# Nanobody design review: a CheB-type methylesterase domain

The starting design is a 120-residue nanobody (VHH) that cannot be placed on its target with confidence. That target is the CheB-type methylesterase domain of protein-glutamate methylesterase/protein-glutamine glutaminase 2 from Pseudomonas fluorescens. All structures and binding effects here are computed, not measured.

Target sequence: PAPKRKAYKLVAIGTSTGGPVALQRVLTQLPANFPAPIVLIQHMPAAFTKAFAERLDKLCRISVKEAEDGDILRPGLALLAPGGKQMMVDGRGAVKILPGDERLNYKPCVDITFGSAAKSYSDKVLAVVLTGMGADGREGARLLKQGGSAVWAQDEASCVIYGMPMAIVKANLADAVYSLDDIGRHLVE

Starting design: QVQLVESGGGMVQPGGSLRLSCAASGFTVSSHWMSWVRRAPGKGPEWVSTIFGDPGSTSYADSVKGRFTISRDNAKNTLYLQMNSLKPEDTALYYCATLAETGDGFKIHWGQGTQVTVSS

Structure prediction before any mutation:
């Protein structure tokens, strides 16, 4: 018989340039009863993140909302980090929204959310890094891998900008590299 | 070059209406995500409404749902915000904004804003 698949307690997805289309492609494939909570970190200004979450919510079978401080992680719900701020997951199954620090290049920052997930969820996280410029997410992914969690990266051919996923691959952090259209299917399997 | 010019603000009594306009140049409003954002005195920016590119779906902040309507006129390359049933808490400087995707992520372009004051 096939070995049991590891059950993840949290899926965390980081994106930048090309990310809105990529997130829509992945999330619209998920069934309403998707068994894990999802956190989404898209490099996007505050003026657009709530509207983007509402658009995804209308298009998806799962629920999507812009995260508010204290929101509870639950299966079938995706929480999108608010622009201009930072999102951390805590050890009690909620998110904490913190003001953006001017010293950080990104608000929201993928590394902060991934790093908080590494602290709170040990080996129970699946992190997915999609299209985007730069390397945000790599250091958080390193912490996740050290804790035994899994990291996937979008392949070069399907990226708008092969930066963030390339940073994951070149650091030998990717457990899998998939085309964009395959990621949703693999999340469901 | 991207430019956004808001107009249509003014003073109005509670319960009244105003229509804000945002004339755009340097890009086509129908192909871009566009938002209205407001800043009340002493407060930070608050998102009000967004209209997406094609197909032009819309979203609204809870505080304005049912009272405000975002729309655009593609022939005039202009974004609108129809504000009905205005309340004193709607008093703010209203900006239009558009999101441009760049190689480095996203860049937001703002107009200069138009003042809306709701008072008796």
């Amino acid at each position: 018989p096939a070995p049991k698949r590891k059950a993840y307690k949290l899926v965390a997805i980081g994106t930048s340039t090309g990310g809105p289309v990529a997130l829509q492609r992945v999330l619209t494939q998920l069934p309403a009863n998707f068994p894990a909570p999802i956190v989404l970190i898209q490099h996007m200004p505050a003026a657009f993140t709530k509207a983007f979450a509402e658009r995804l919510d209308k298009l998806c079978r799962i629920s999507v909302k812009e995260a508010e401080d204290g929101d509870i992680l639950r299966p079938g719900l995706a929480l999108l980090a608010p622009g201009g701020k930072q999102m951390m997951v805590d050890g009690r199954g909620a998110v904490k929204i913190l003001p953006g620090d001017e010293r950080l290049n990104y608000k929201p920052c993928v590394d902060i959310t991934f790093g908080s997930a590494a602290k709170s969820y040990s080996d129970k996280v699946l992190a997915v890094v999609l299209t985007g410029m730069g390397a945000d997410g790599r250091e958080g992914a390193r912490l996740l891998k050290q804790g035994g969690s899994a990291v996937w990266a979008q392949d070069e051919a399907s990226c708008v900008i092969y930066g963030m996923p390339m940073a994951i691959v070149k650091a030998n952090l990717a457990d899998a590299v998939y085309s964009l259209d395959d990621i949703g299917r693999h999340l469901v399997e | 070059q991207v430019q956004l010019v808001e107009s249509g603000g003014g003073m109005v009594q509670p319960g009244g209406s105003l229509r804000l306009s945002c004339a755009a140049s340097g890009f086509t409003v129908s192909s871009h995500w566009m938002s209205w954002v407001r800043r009340a005195p002493g407060k930070g920016p608050e998102w009000v409404s967004t209209i997406f590119g094609d197909p032009g779906s819309t979203s609204y902040a809870d505080s304005v749902k049912g009272r405000f309507t975002i729309s655009r006129d593609n022939a005039k390359n202009t974004l609108y915000l129809q504000m009905n049933s205005l309340k004193p808490e709607d008093t703010a400087l209203y900006y239009c904004a558009t999101l441009a995707e760049t190689g480095d992520g996203f860049k937001i372009h703002w107009g200069q804003g138009t003042q809306v004051t709701v008072s008796s």

Numbering runs sequentially along each chain and follows no antibody scheme. Each design is compared with its parent, the best design so far.

## A97W

When you put A97W into the binder, predicted affinity falls. Neither alanine nor the much bulkier tryptophan at the base of CDR3 gives a reliable pose, so contacts cannot explain the drop. A97 stays.

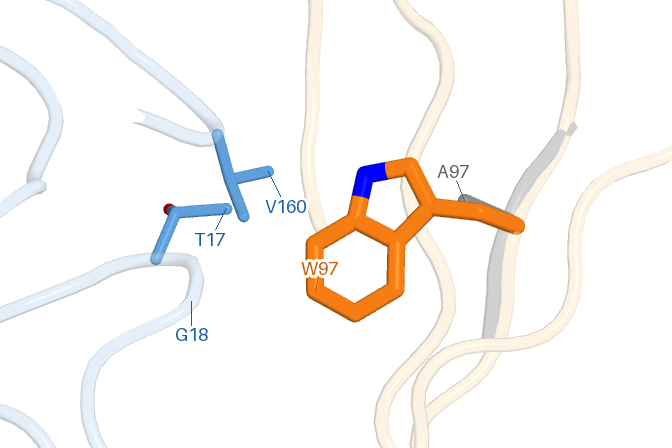
A97W near target T17, G18 and V160, with the old binder laid onto the new pose, the old side chain gray, the new one orange and target residues blue. Throughout, dashed lines are the polar contacts of just the one model drawn; the description keeps to bonds found in a majority of the models.

## G103S

Predicted affinity after G103S stands above that of the parent. The binder now takes a defined pose, with S103 in CDR3 grazing target T17, M133 and I161. Such light contact suggests that serine may help mainly by restraining a loop that glycine leaves flexible. G103S is carried forward.

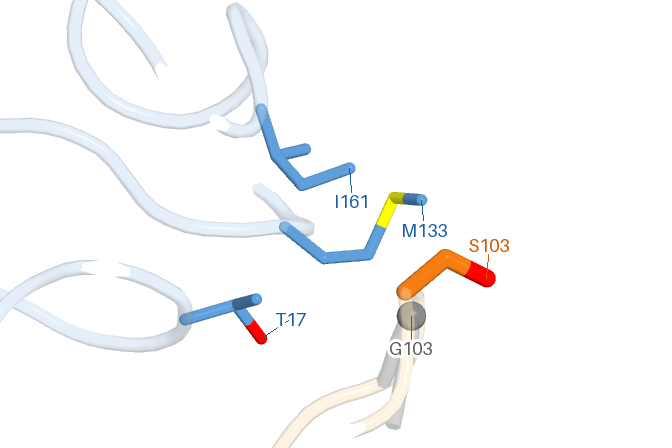
G103S with target T17, M133 and I161.

## S59R

S59R on the binder sends modelled binding down. In the parent, this CDR2 serine rests against target A51 and hydrogen-bonds to target E54. Arginine could in principle pair with that glutamate, but the pose becomes uncertain, perhaps because the long side chain does not fit. S59 stays.

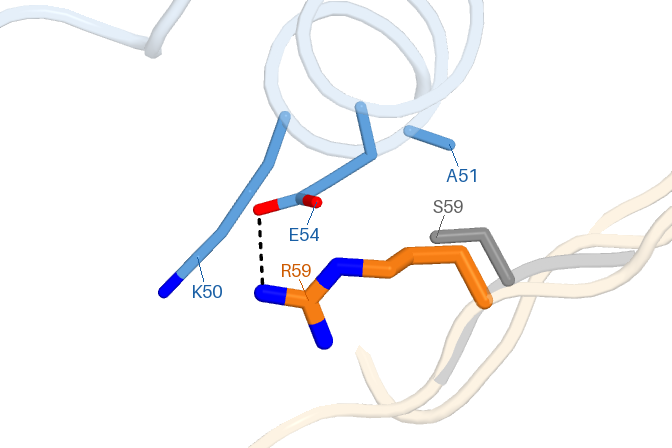
S59R with target K50, A51 and E54.

## F52H

The predicted consequence of F52H for complex formation is a loss. Binder F52, in CDR2, lies against target A51, F52 and R55, and with histidine no dependable pose remains. The smaller, more polar ring probably covers this patch less well. The parent is kept.

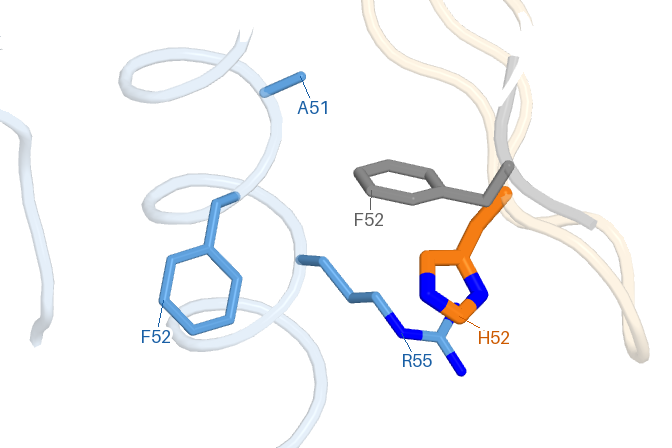
Binder mutation F52H with target A51, F52 and R55.

## W33D

With W33D in the binder, predicted affinity falls sharply. The CDR1 tryptophan sits against target P20, M44, F48 and F52, while the aspartate design cannot be placed reliably. A short, charged side chain is likely a poor partner for this hydrophobic cluster. W33 stays.

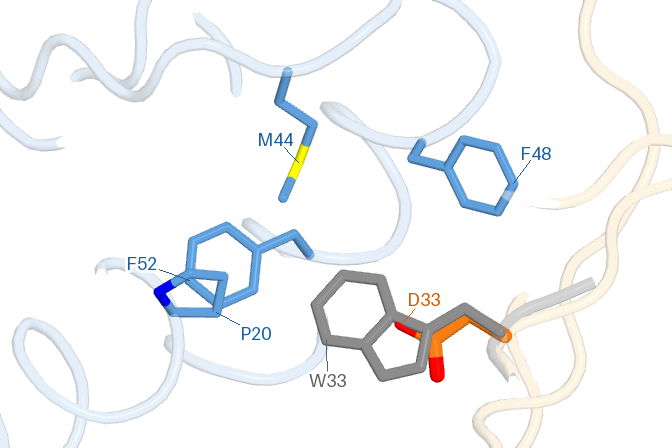
W33D with target P20, M44, F48 and F52, the variant laid onto the parent's pose.

## E101Y

Computed affinity after E101Y stands below the parent's. E101, in CDR3, leans on target T17 and hydrogen-bonds to the backbone of target G18. Tyrosine leaves the pose unresolved, possibly because its ring cannot reproduce that polar fit against the loop. E101 stays.

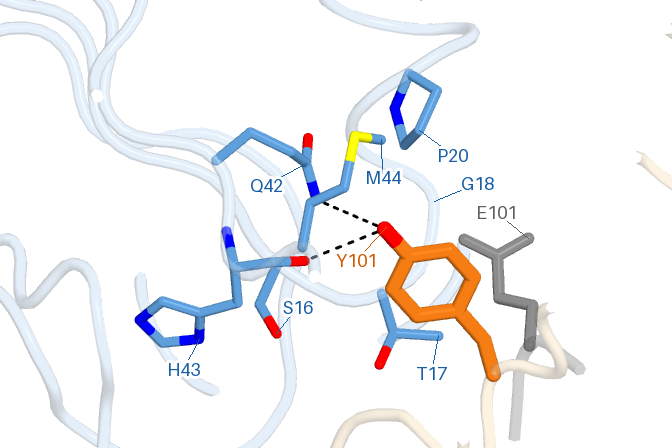
E101Y with target residues including T17, G18, P20 and H43.

## W33I

W33I takes predicted binding down from the parent. Tryptophan's packing against target P20, M44, F48 and F52 again gives way to an uncertain pose. Isoleucine is nonpolar, so hydrophobicity alone seems unable to replace the broad indole ring. The mutation is dropped.

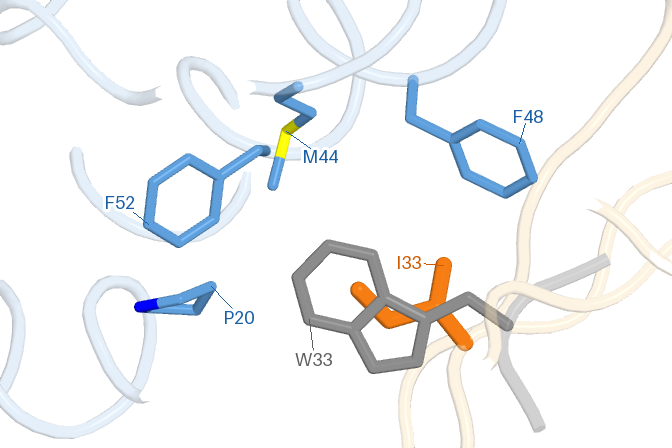
W33I with target P20, M44, F48 and F52.

## P55D

For complex formation, P55D brings a large predicted gain. The CDR2 proline makes no lasting target contact, whereas aspartate forms a salt bridge with target R55. Neighbouring binder D54 gains a salt bridge to the same arginine, while binder W47 loses its contact with target A47. The paired charges plausibly drive the gain, and removing proline may also let the loop adjust. P55D joins G103S in the parent.

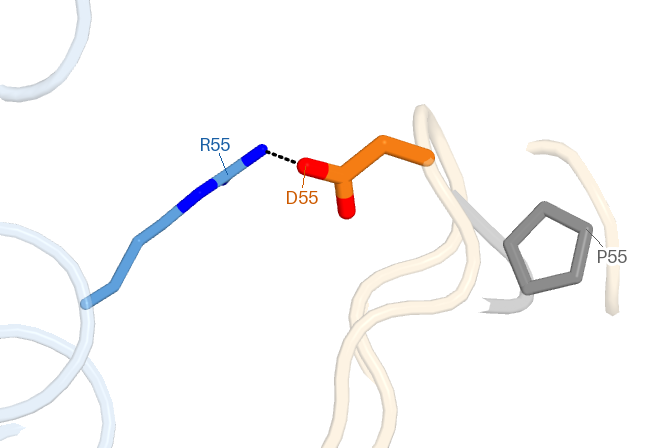
P55D with target R55, the old binder laid onto the new pose.

## E101Q

When you put E101Q into the binder, expected affinity falls. Glutamine keeps both the packing against target T17 and the hydrogen bond to the target G18 backbone, though binder V37 loses contact with target A47. The local contacts do not explain the drop, but a charged carboxylate may accept that hydrogen bond more strongly than a neutral amide. E101 stays.

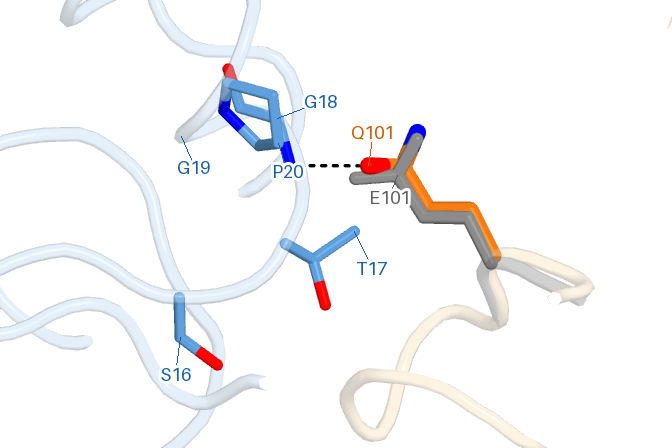
E101Q with target S16, T17, G18, G19 and P20.

## E101L

Predicted affinity after E101L stands far below that of the parent. Glutamate's contacts with target T17 and G18 disappear, and leucine finds no stable replacement. Its side chain cannot hydrogen-bond, which probably costs CDR3 an anchor on this loop. The parent is kept.

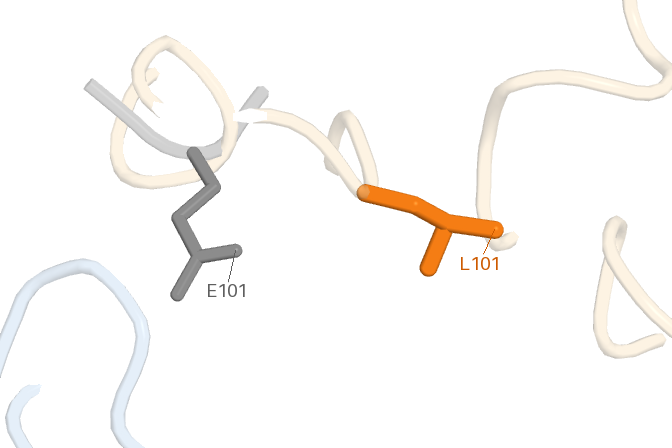
E101L, the old binder laid onto the new pose, with no target residue close enough to draw.

## F52S

F52S on the binder sends computed binding steeply down. Phenylalanine covers target A51, F52 and R55, but serine only brushes R55. Binder W33 trades target P20 and M44 for target A51 and R55, and binder W47 replaces binder V37 against target A47. The tryptophan appears to drift toward the vacated space, suggesting that the phenyl ring also keeps its neighbour in place. Binder F52 stays.

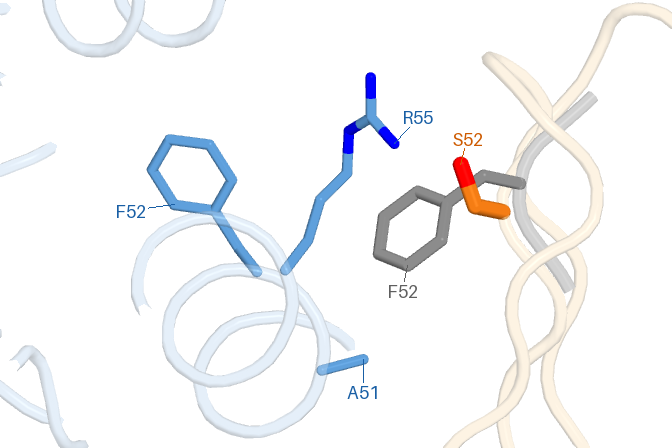
Binder mutation F52S with target A51, F52 and R55.

## W33F

The modelled consequence of W33F is a large loss in binding. Where tryptophan reaches target P20, M44, F48 and F52, phenylalanine retains only F48. Binder S35 loses its hydrogen bond to the target A47 backbone, and binder V37 loses its packing on that residue. New contacts, binder W47 against target E54 and a hydrogen bond from binder S57 to target R55, evidently do not compensate. The cluster seems to need tryptophan's full size and shape, and W33 stays.

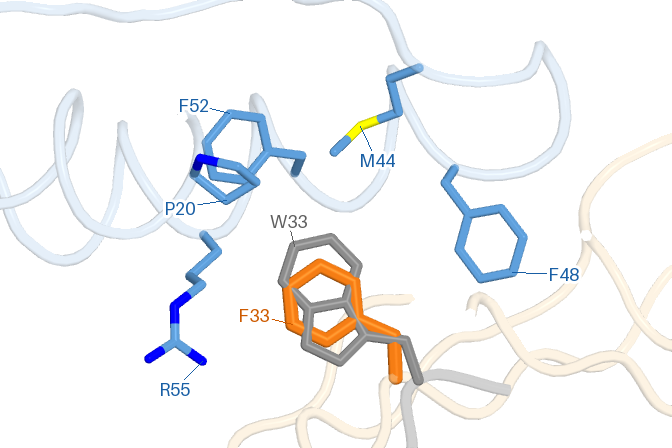
W33F with target P20, M44, F48, F52 and R55.

## S59N

With S59N in the binder, predicted affinity falls. In this parent, serine packs against target A51 and E54 and hydrogen-bonds to E54. Asparagine keeps all but the packing against E54. Together with S59R, this suggests a close-fitting site that prefers a small side chain. S59 stays.

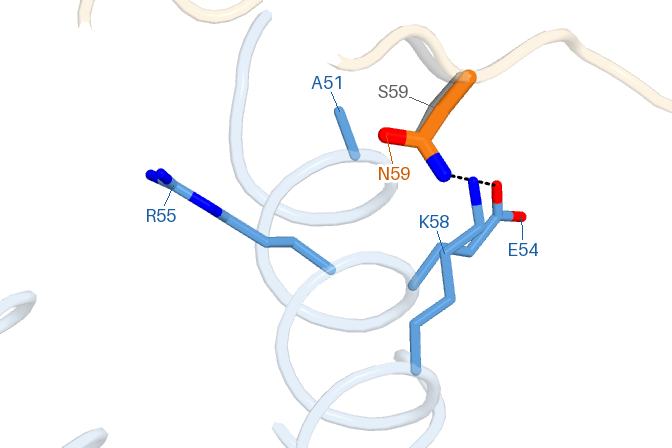
S59N with target A51, E54, R55 and K58.

## A100E

Modelled affinity after A100E stands above the parent's. Neither residue at this CDR3 position touches the target consistently, so contacts do not explain the gain. Longer-range electrostatics or an effect on loop shape are possibilities. A100E is carried forward.

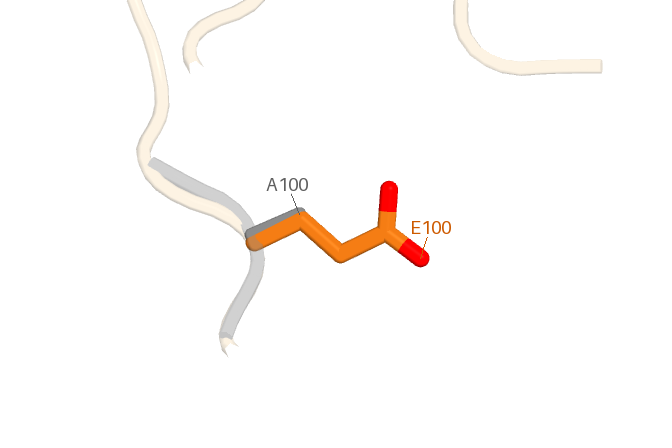
A100E, with no target residue close enough to draw.

## E101F

E101F takes predicted binding down from the parent. Phenylalanine rests against target P20 and gives up glutamate's contacts with target T17 and G18. Binder F106 meanwhile leaves P20 for target H43, M44 and P45. The new packing apparently does not make up for the lost polar anchor. E101 stays.

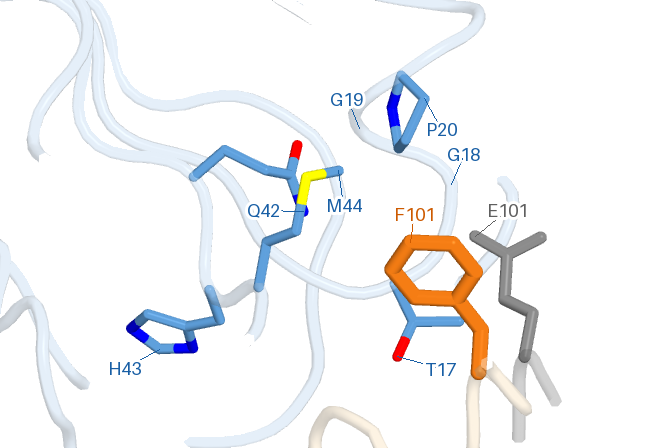
E101F with target residues including T17, G18, P20, H43 and M44.

## G103S+P55D+A100E

The best design overall carries G103S+P55D+A100E. Its predicted binding is far better than that of the starting design, and its interface is modelled with confidence.

Final sequence: QVQLVESGGGMVQPGGSLRLSCAASGFTVSSHWMSWVRRAPGKGPEWVSTIFGDDGSTSYADSVKGRFTISRDNAKNTLYLQMNSLKPEDTALYYCATLEETSDGFKIHWGQGTQVTVSS

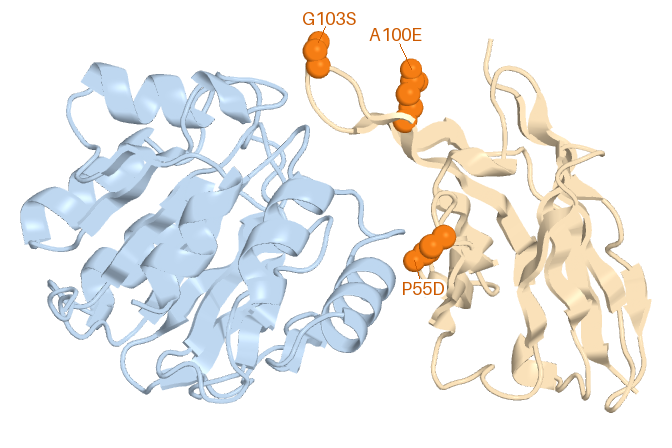
The whole final complex, with the target pale blue, the binder pale orange and the side chains of G103S+P55D+A100E as orange spheres.

## What this target wants from a binder

The predictions favor an aromatic core: binder W33 against target P20, M44, F48 and F52, and binder F52 across target A51, F52 and R55. Binder S35, T50, L99 and I108 add packing around target F48, while the binder's framework residues V37 and W47 cover target A47, K50 and A51.

Around that core, they favor acidic and small polar side chains. In CDR2, D54 and D55 pair with target R55, and S59 hydrogen-bonds to target E54. In CDR3, E101 holds the target G18 backbone, and the backbones of binder T102, S103 and G105 hydrogen-bond to target T17. Serine is preferred to glycine at binder position 103, and glutamate to alanine at 100, the latter without a steady contact.

The changes to avoid in the binder, on these predictions, are shrinking W33 or F52, enlarging S59, and replacing E101 with a neutral residue. Even conservative swaps such as W33F and E101Q lower predicted affinity.